# Reading a nanobody interface on a MaoC-like protein

The starting design is a 121-residue nanobody directed at a bacterial MaoC-like domain-containing protein.

Target: MCAAIRSTATGVPMPSCVPFDQLEPGQTASLGKTITEADILLFSAVSMDTNPVHLNQELADETLFKGRVAHGMLCGSLISAVLGTVLPGLGTIYLTQSMRFRAPVRIGDTVTAEVEVASLDHEKKRATMRTRCFVRGKVVIEGEAVVIPPTEAVVAVAQNEKRAAE

Starting nanobody: QVQLQESGGGLVQAGGSLRLSCAASGRTLSDYIMGWFRQAPGTEREFVAAINGSSGDTYYADSVKGRFTISIDKAKNTVYLQMNSLKPEDTAVYYCAAAEGISYFTQFQYWGQGTQVTVSS

This is the structural model for those sequences.
Amino acid sequence: MCAAIRSTATGVPMPSCVPFDQLEPGQTASLGKTITEADILLFSAVSMDTNPVHLNQELADETLFKGRVAHGMLCGSLISAVLGTVLPGLGTIYLTQSMRFRAPVRIGDTVTAEVEVASLDHEKKRATMRTRCFVRGKVVIEGEAVVIPPTEAVVAVAQNEKRAAE
Amino acid sequence: QVQLQESGGGLVQAGGSLRLSCAASGRTLSDYIMGWFRQAPGTEREFVAAINGSSGDTYYADSVKGRFTISIDKAKNTVYLQMNSLKPEDTAVYYCAAAEGISYFTQFQYWGQGTQVTVSS
Repeated sequence: MCAAIRSTATGVPMPSCVPFDQLEPGQTASLGKTITEADILLFSAVSMDTNPVHLNQELADETLFKGRVAHGMLCGSLISAVLGTVLPGLGTIYLTQSMRFRAPVRIGDTVTAEVEVASLDHEKKRATMRTRCFVRGKVVIEGEAVVIPPTEAVVAVAQNEKRAAE
Repeated sequence: QVQLQESGGGLVQAGGSLRLSCAASGRTLSDYIMGWFRQAPGTEREFVAAINGSSGDTYYADSVKGRFTISIDKAKNTVYLQMNSLKPEDTAVYYCAAAEGISYFTQFQYWGQGTQVTVSS
């Protein structure tokens, strides 16, 4: 069993760690983040996605959306944060991800990424996660991920790190 | 894949109103940005209005803002264009269209056959 994560001597909180045997269909977790102009500039730099619909206000004003919008993949990246830090958390292996982009996201929007355990493959010890992003309750991204949750060996490593920091 | 059928066109006096309908079949309109375009003889087809079937956000050409309203009835899988304060310049064949994905530049892949709107002075 993964232990609850709390601050260590360094002051950095340990993420959640939920092993396969503790997952049940219907479990959910989410994270919210307000998208800033700085986030868009940084994502353009690291991703090389310099499409002017995200960066050039004069061009973006000529689009259907009348202004700059966030990269779909920037918003979708928050799903990775939930899977890797919350549910199932530390030690999760990210195998596949599908995404359908339903609506644009603007600077200043708060994106809530939510994952839900949809089904479990007990033979291969894999979880299929329903993944969605929302802005003000409306779906902007939806899709599915398949992950390998952390093992009990990973739980033991996380527990040893917790004990060493006490 | 999605099939679109317009209706509701006709002859109307200037200053009058008309409501166009576009019934979608084969797919739910919530999967698309739905739009209306129009084409008068000898001109290129022009954008009129659009609605995101998922978010409900609406978009209008400047020439029709304040006069036209686009809306959806999800139960009937139908998009509407309410046209008020009609002018002779609004005379055209009106086309319903659907776009997959986030269509920045009004790029639409599926089209209806069109319905004639004629505004007489």

Residues are numbered sequentially along each chain, without an antibody numbering scheme. Every structure and outcome here comes from computation, with no affinity measured.

The nanobody's Tyr104 and Phe105, in CDR3, cover a largely hydrophobic target patch around Val53, Thr63 and Phe65, while its Phe47 and Tyr59 meet target Leu64. Nearby, its Asp31 forms salt bridges with target Arg100 and Arg102, and its Asn52 hydrogen-bonds to that Arg102's backbone. This design begins as the current lead.

## 1. S30A/F105D

Binder Ser30 grazes target Arg102, and binder Phe105 rests against target Val53, Leu59 and Thr63. Is this candidate predicted to bind more strongly?

Result: No, it appears to bind more weakly. Ala30 still grazes the arginine, but Asp105 finds no steady partner. A short, charged side chain probably suits this greasy patch poorly.

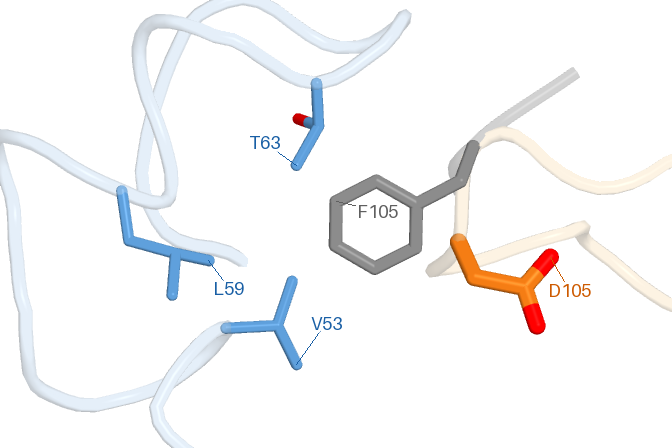
F105D near target Val53, Leu59 and Thr63, with the old side chain gray, the new one orange and target residues blue. In every panel, a dashed line is a polar contact in that particular model; a bond that most other predictions lack is treated as absent in the text.

## 2. R27E/G101Y

Binder Arg27 has no steady contact, and binder Gly101 brushes target Phe101. Keep, cut, or indifferent?

Result: Cut; predicted binding worsens sharply, and no reliable pose emerges. Tyrosine may crowd a spot that glycine fits, though the charge reversal could also matter.

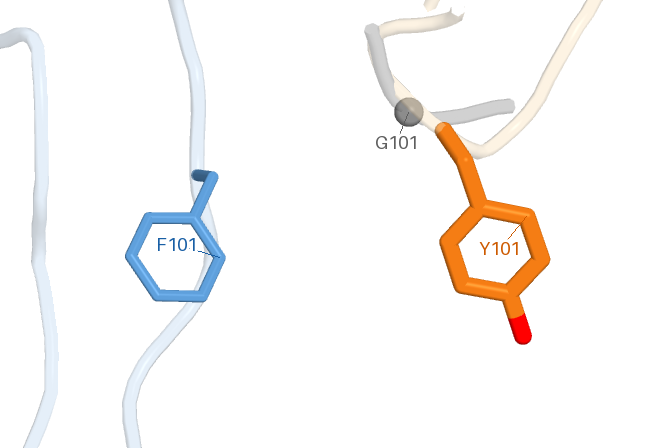
G101Y beside target Phe101.

## 3. Y59I/I102F

Binder Tyr59 lies against target Leu64 and Phe65, and binder Ile102 against target Phe65, Phe101 and Ala103. Is predicted binding preserved?

Result: No, it is greatly reduced, and the model cannot place the nanobody with confidence. Both replacements are hydrophobic, so shape may matter as much as greasiness.

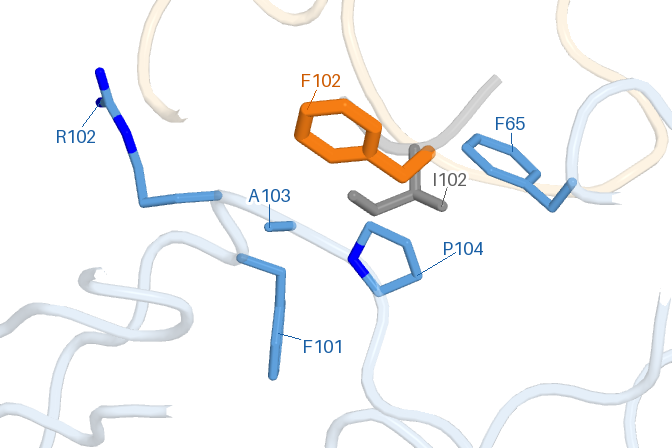
I102F among target Phe65, Phe101 and Ala103.

## 4. I102L/F105Y

Binder Ile102 touches target Phe65, Phe101 and Ala103, while binder Phe105 covers target Val53, Leu59 and Thr63. Is stronger binding predicted?

Result: No, it appears comparable, so the current lead stays. Leu102 trades target Phe101 for target Pro104, and Tyr105 keeps all three partners. Similar size and character probably explain the tolerance.

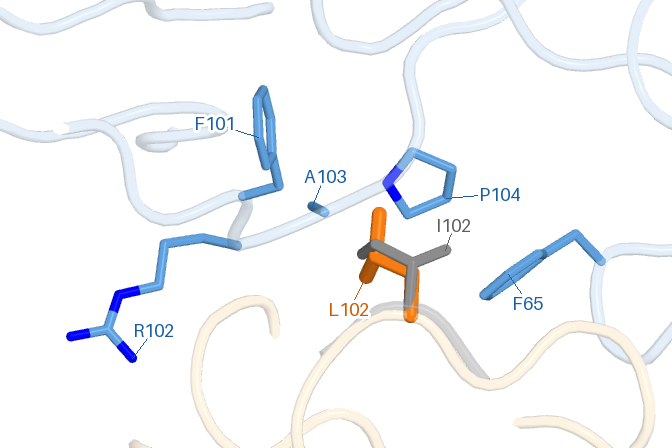
I102L near target Phe65, Phe101, Ala103 and Pro104.

## 5. R27Y/I33R/S54I/Y104Q

In the binder, Arg27 has no steady partner, Ile33 skims target Leu64 and Phe65, and Ser54 meets target Arg102. Binder Tyr104 contacts target Val53, Thr63, Phe65 and Val69, and shares a backbone hydrogen bond with target Leu64. What is the call?

Result: Cut; modelled binding is far worse, with no dependable pose. Polar side chains at 33 and 104 may clash with their hydrophobic surroundings, but neither is tested alone.

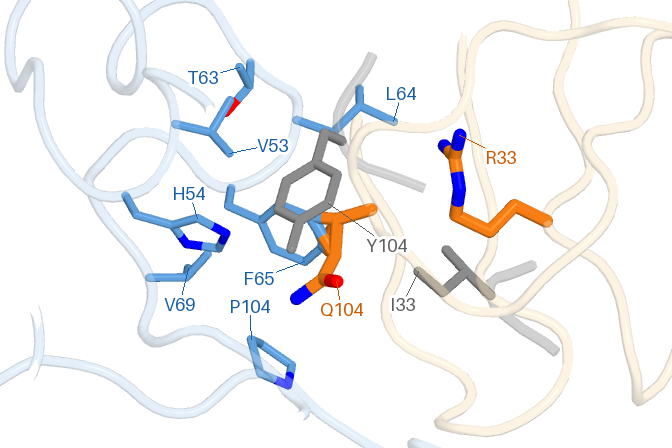
Y104Q/I33R around target Val53, Thr63, Leu64 and Phe65.

## 6. S103L/Y104I

Binder Ser103 lightly touches target Leu64 and Phe65, beside Tyr104 and its backbone bond to that leucine. Does predicted binding hold up?

Result: No, it drops steeply, and the placement is uncertain. These branched side chains may disturb the loop shape that presents the bond.

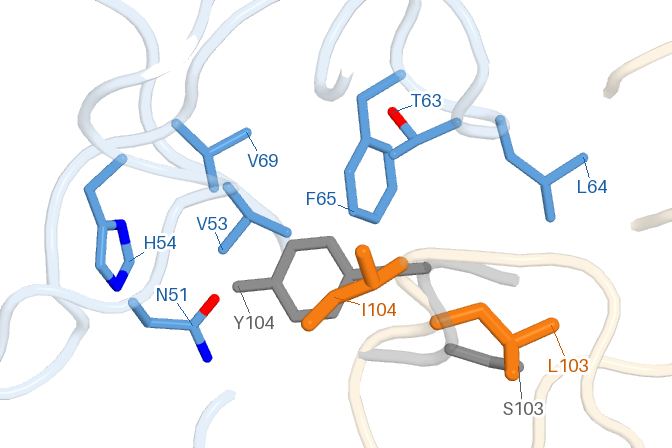
S103L/Y104I near target Val53, Thr63, Leu64 and Phe65.

## 7. S54F/Y104P

Binder Ser54 meets target Arg102, and binder Tyr104 spans target Val53, Thr63, Phe65 and Val69. Is this candidate expected to bind more strongly?

Result: Yes, it appears to, and it becomes the current lead. Phe54 keeps the arginine and reaches target Val139. Pro104 gives up Val69 but retains the other contacts and the backbone bond to target Leu64, while binder Ser55 loses a hydrogen bond to target Lys138. Wider aromatic coverage, a stiffer CDR3, or both could be responsible.

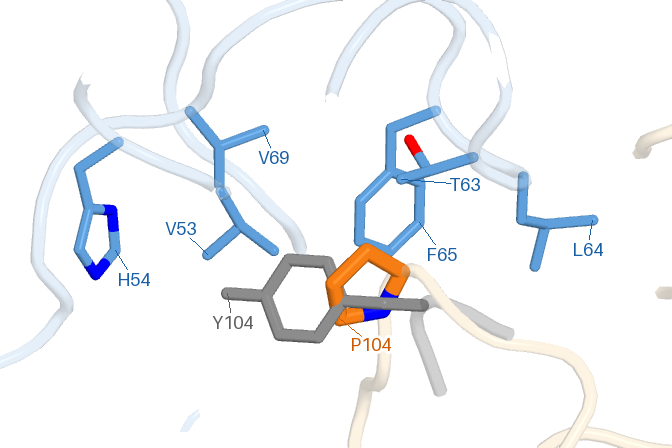
Y104P near target Val53, Thr63, Leu64, Phe65 and Val69.

## 8. S30T/F54Y/I102F/S103V

Binder Ser30 now makes a backbone hydrogen bond to target Arg102, and binder Phe54 contacts target Arg102 and Val139. Binder Ile102 lies along target Phe101 through Pro104, and binder Ser103 skims target Leu64 and Phe65. Keep, cut, or indifferent?

Result: Cut; predicted binding worsens. Thr30 and Tyr54 preserve their contacts and Val103 stays peripheral, but Phe102 loses target Ala103 and Pro104. The ring may fit less snugly than isoleucine.

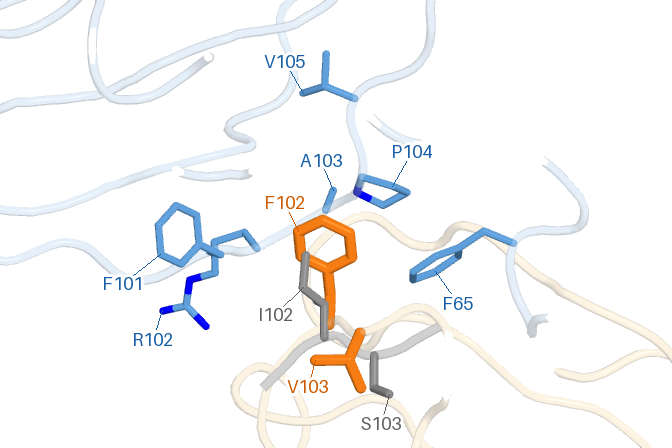
I102F/S103V near target Phe65, Phe101, Arg102, Ala103 and Pro104.

## 9. D31L/D57F/P104L/T106I

Binder Asp31 engages target Arg100 and Arg102, while binder Asp57 has no steady partner. Binder Pro104 contacts target Val53, Thr63 and Phe65 and bonds to the backbone of target Leu64, which binder Thr106 grazes. Is predicted binding preserved?

Result: No, it is much reduced, with no trustworthy pose. Removing a salt bridge or the proline's rigidity could each be costly.

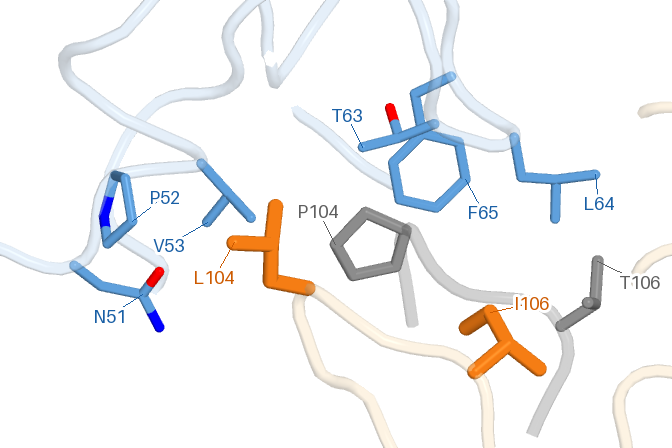
P104L/T106I laid onto the current lead's pose, near target Val53, Thr63, Leu64 and Phe65.

## 10. A99V/T106L

Binder Ala99 makes no steady target contact, and binder Thr106 only brushes target Leu64. Is stronger binding predicted?

Result: Yes, it appears stronger, and this candidate becomes the current lead. Neither new side chain adds direct contact. Elsewhere, binder Glu100 gains a salt bridge with target Arg100, binder Ile33 settles against target Leu64, and binder Phe105 regains target Leu59. The effect may be indirect, through the seating of CDR3.

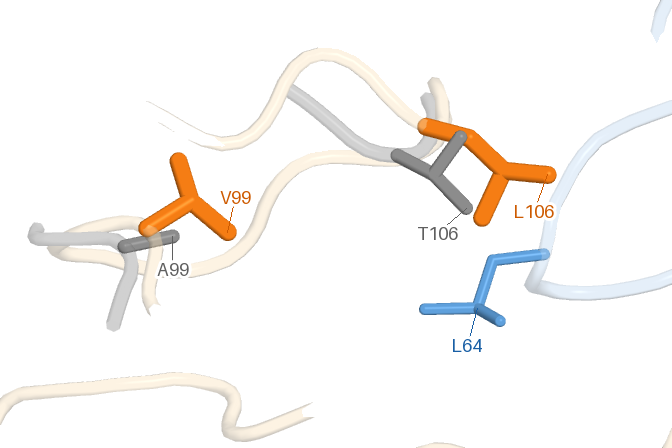
A99V/T106L with target Leu64.

## 11. D31Y/N52Y/S55F/P104I

Binder Asp31 pairs with target Arg100 and Arg102, and binder Asn52 bonds to the latter's backbone. Binder Ser55 grazes target Ala103, and binder Pro104 sits against target Val53, Thr63 and Phe65. What is the call?

Result: Cut; computed binding falls sharply, and no convincing pose appears. Bulky rings probably cannot reproduce the polar links to the arginines, though the loss of proline may contribute.

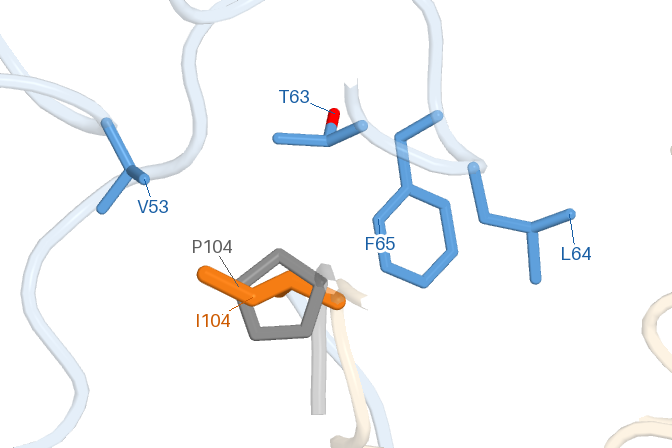
P104I near target Val53, Thr63, Leu64 and Phe65.

## 12. I102W/F105Y

Binder Ile102 contacts target Phe101, Arg102 and Ala103, and binder Phe105 covers target Val53, Leu59 and Thr63. Does predicted binding survive?

Result: No, it is greatly reduced, and the pose shifts. Trp102 adds target Phe65 and Val69, but Tyr105 leaves its patch to hydrogen-bond with target Asn51. Since candidate 4 tolerates Tyr105, tryptophan's bulk is the likelier cause.

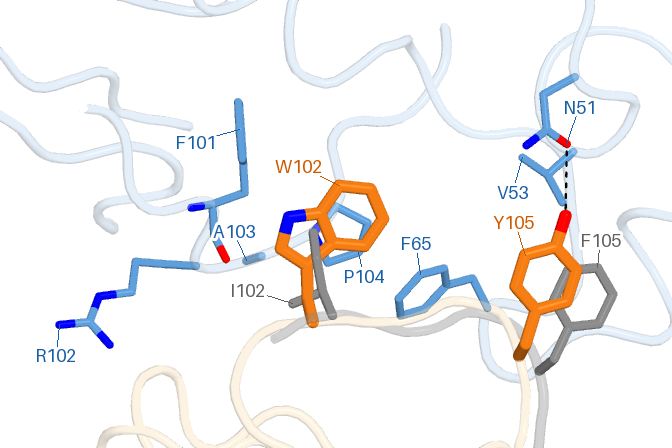
I102W/F105Y near target Asn51, Val53, Phe65 and Phe101.

## 13. F54I/Y59R

Binder Phe54 lies against target Arg102 and Val139, and binder Tyr59 against target Leu64 and Phe65. Is this candidate predicted to bind more strongly?

Result: No, it appears far weaker, and its pose is unresolved. Two aromatic faces disappear, and arginine probably makes a poor partner for the hydrophobic target pair.

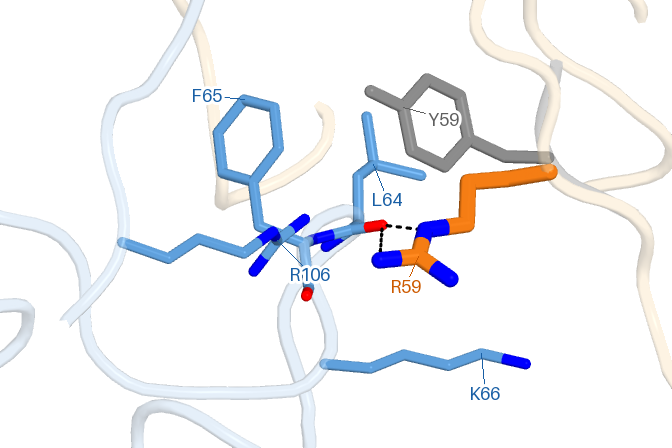
Y59R near target Leu64, Phe65, Lys66 and Arg106.

## 14. S30E/S55V/D57W/S103E

In the binder, Ser30 makes a backbone bond to target Arg102, Ser55 grazes target Ala103, Asp57 lacks a steady partner, and Ser103 skims target Leu64 and Phe65. Keep, cut, or indifferent?

Result: Keep; predicted binding improves, making this the current lead. Trp57 spreads across target Ala103, Pro104, Val135, Arg136, Lys138 and Val140, and Val55 meets target Ala103 and Lys138. Both glutamates touch only lightly, and binder Pro104 loses target Val53. The newly covered surface is the likely benefit, although no replacement is isolated.

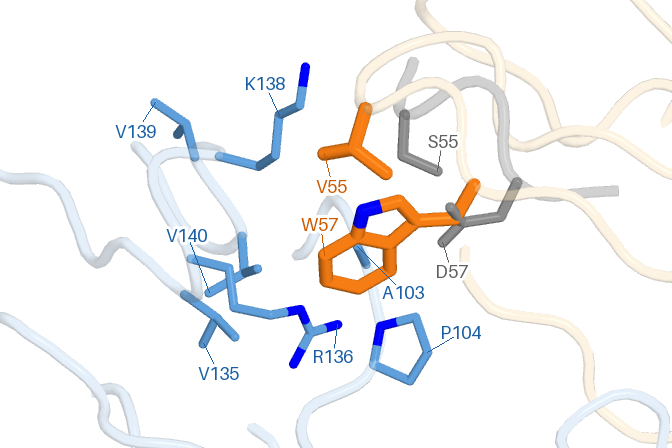
S55V/D57W against target Ala103, Pro104, Val135, Arg136, Lys138 and Val140.

## 15. Y59F/L106V

Binder Tyr59 contacts target Leu64 and Phe65, and binder Leu106 now rests on that same leucine. Is predicted binding preserved?

Result: No, it is greatly reduced. Phe59 and Val106 keep the same partners, so the contacts do not explain the drop.

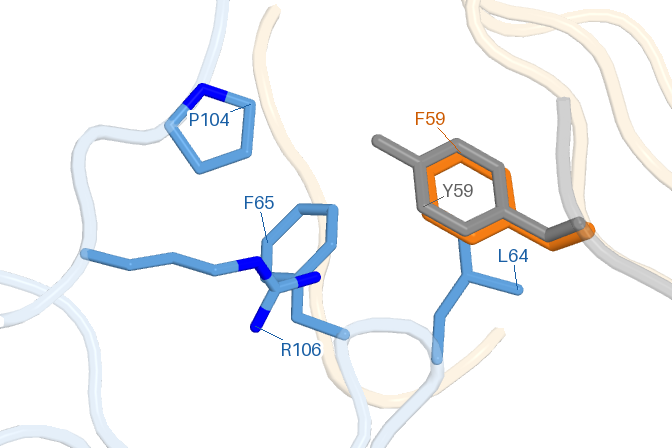
Y59F near target Leu64, Phe65, Pro104 and Arg106.

## What this target wants

Candidate 14 is the best overall, with a confidently modelled interface and far better predicted binding than the start. It carries S54F/Y104P, A99V/T106L and S30E/S55V/D57W/S103E.

Final nanobody: QVQLQESGGGLVQAGGSLRLSCAASGRTLEDYIMGWFRQAPGTEREFVAAINGFVGWTYYADSVKGRFTISIDKAKNTVYLQMNSLKPEDTAVYYCAAVEGIEPFLQFQYWGQGTQVTVSS

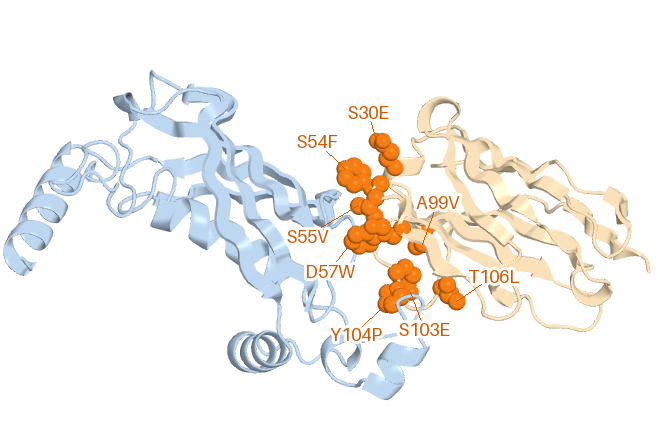
The final complex, with the target pale blue, the binder pale orange and side chains that differ from the start as orange spheres.

The predictions favor hydrophobic cover around target Leu64 and Phe65, supplied by binder Ile33, Phe47, Tyr59, Pro104 and Leu106, with the backbone bond from 104 intact. Binder position 102 suits a medium aliphatic side chain, and 105 an aromatic ring over target Val53, Leu59 and Thr63. Binder Phe54, Val55 and Trp57 extend coverage toward target Val135 through Val140. Target Arg100 and Arg102 call for acidic partners, here binder Glu100 and Asp31, along with binder Asn52's hydrogen bond.

The predictions disfavor aspartate at binder position 105, aromatic bulk at 102, glutamine, leucine or isoleucine at 104, and replacing Asp31 or Tyr59. Because every candidate combines replacements, these preferences remain inferences.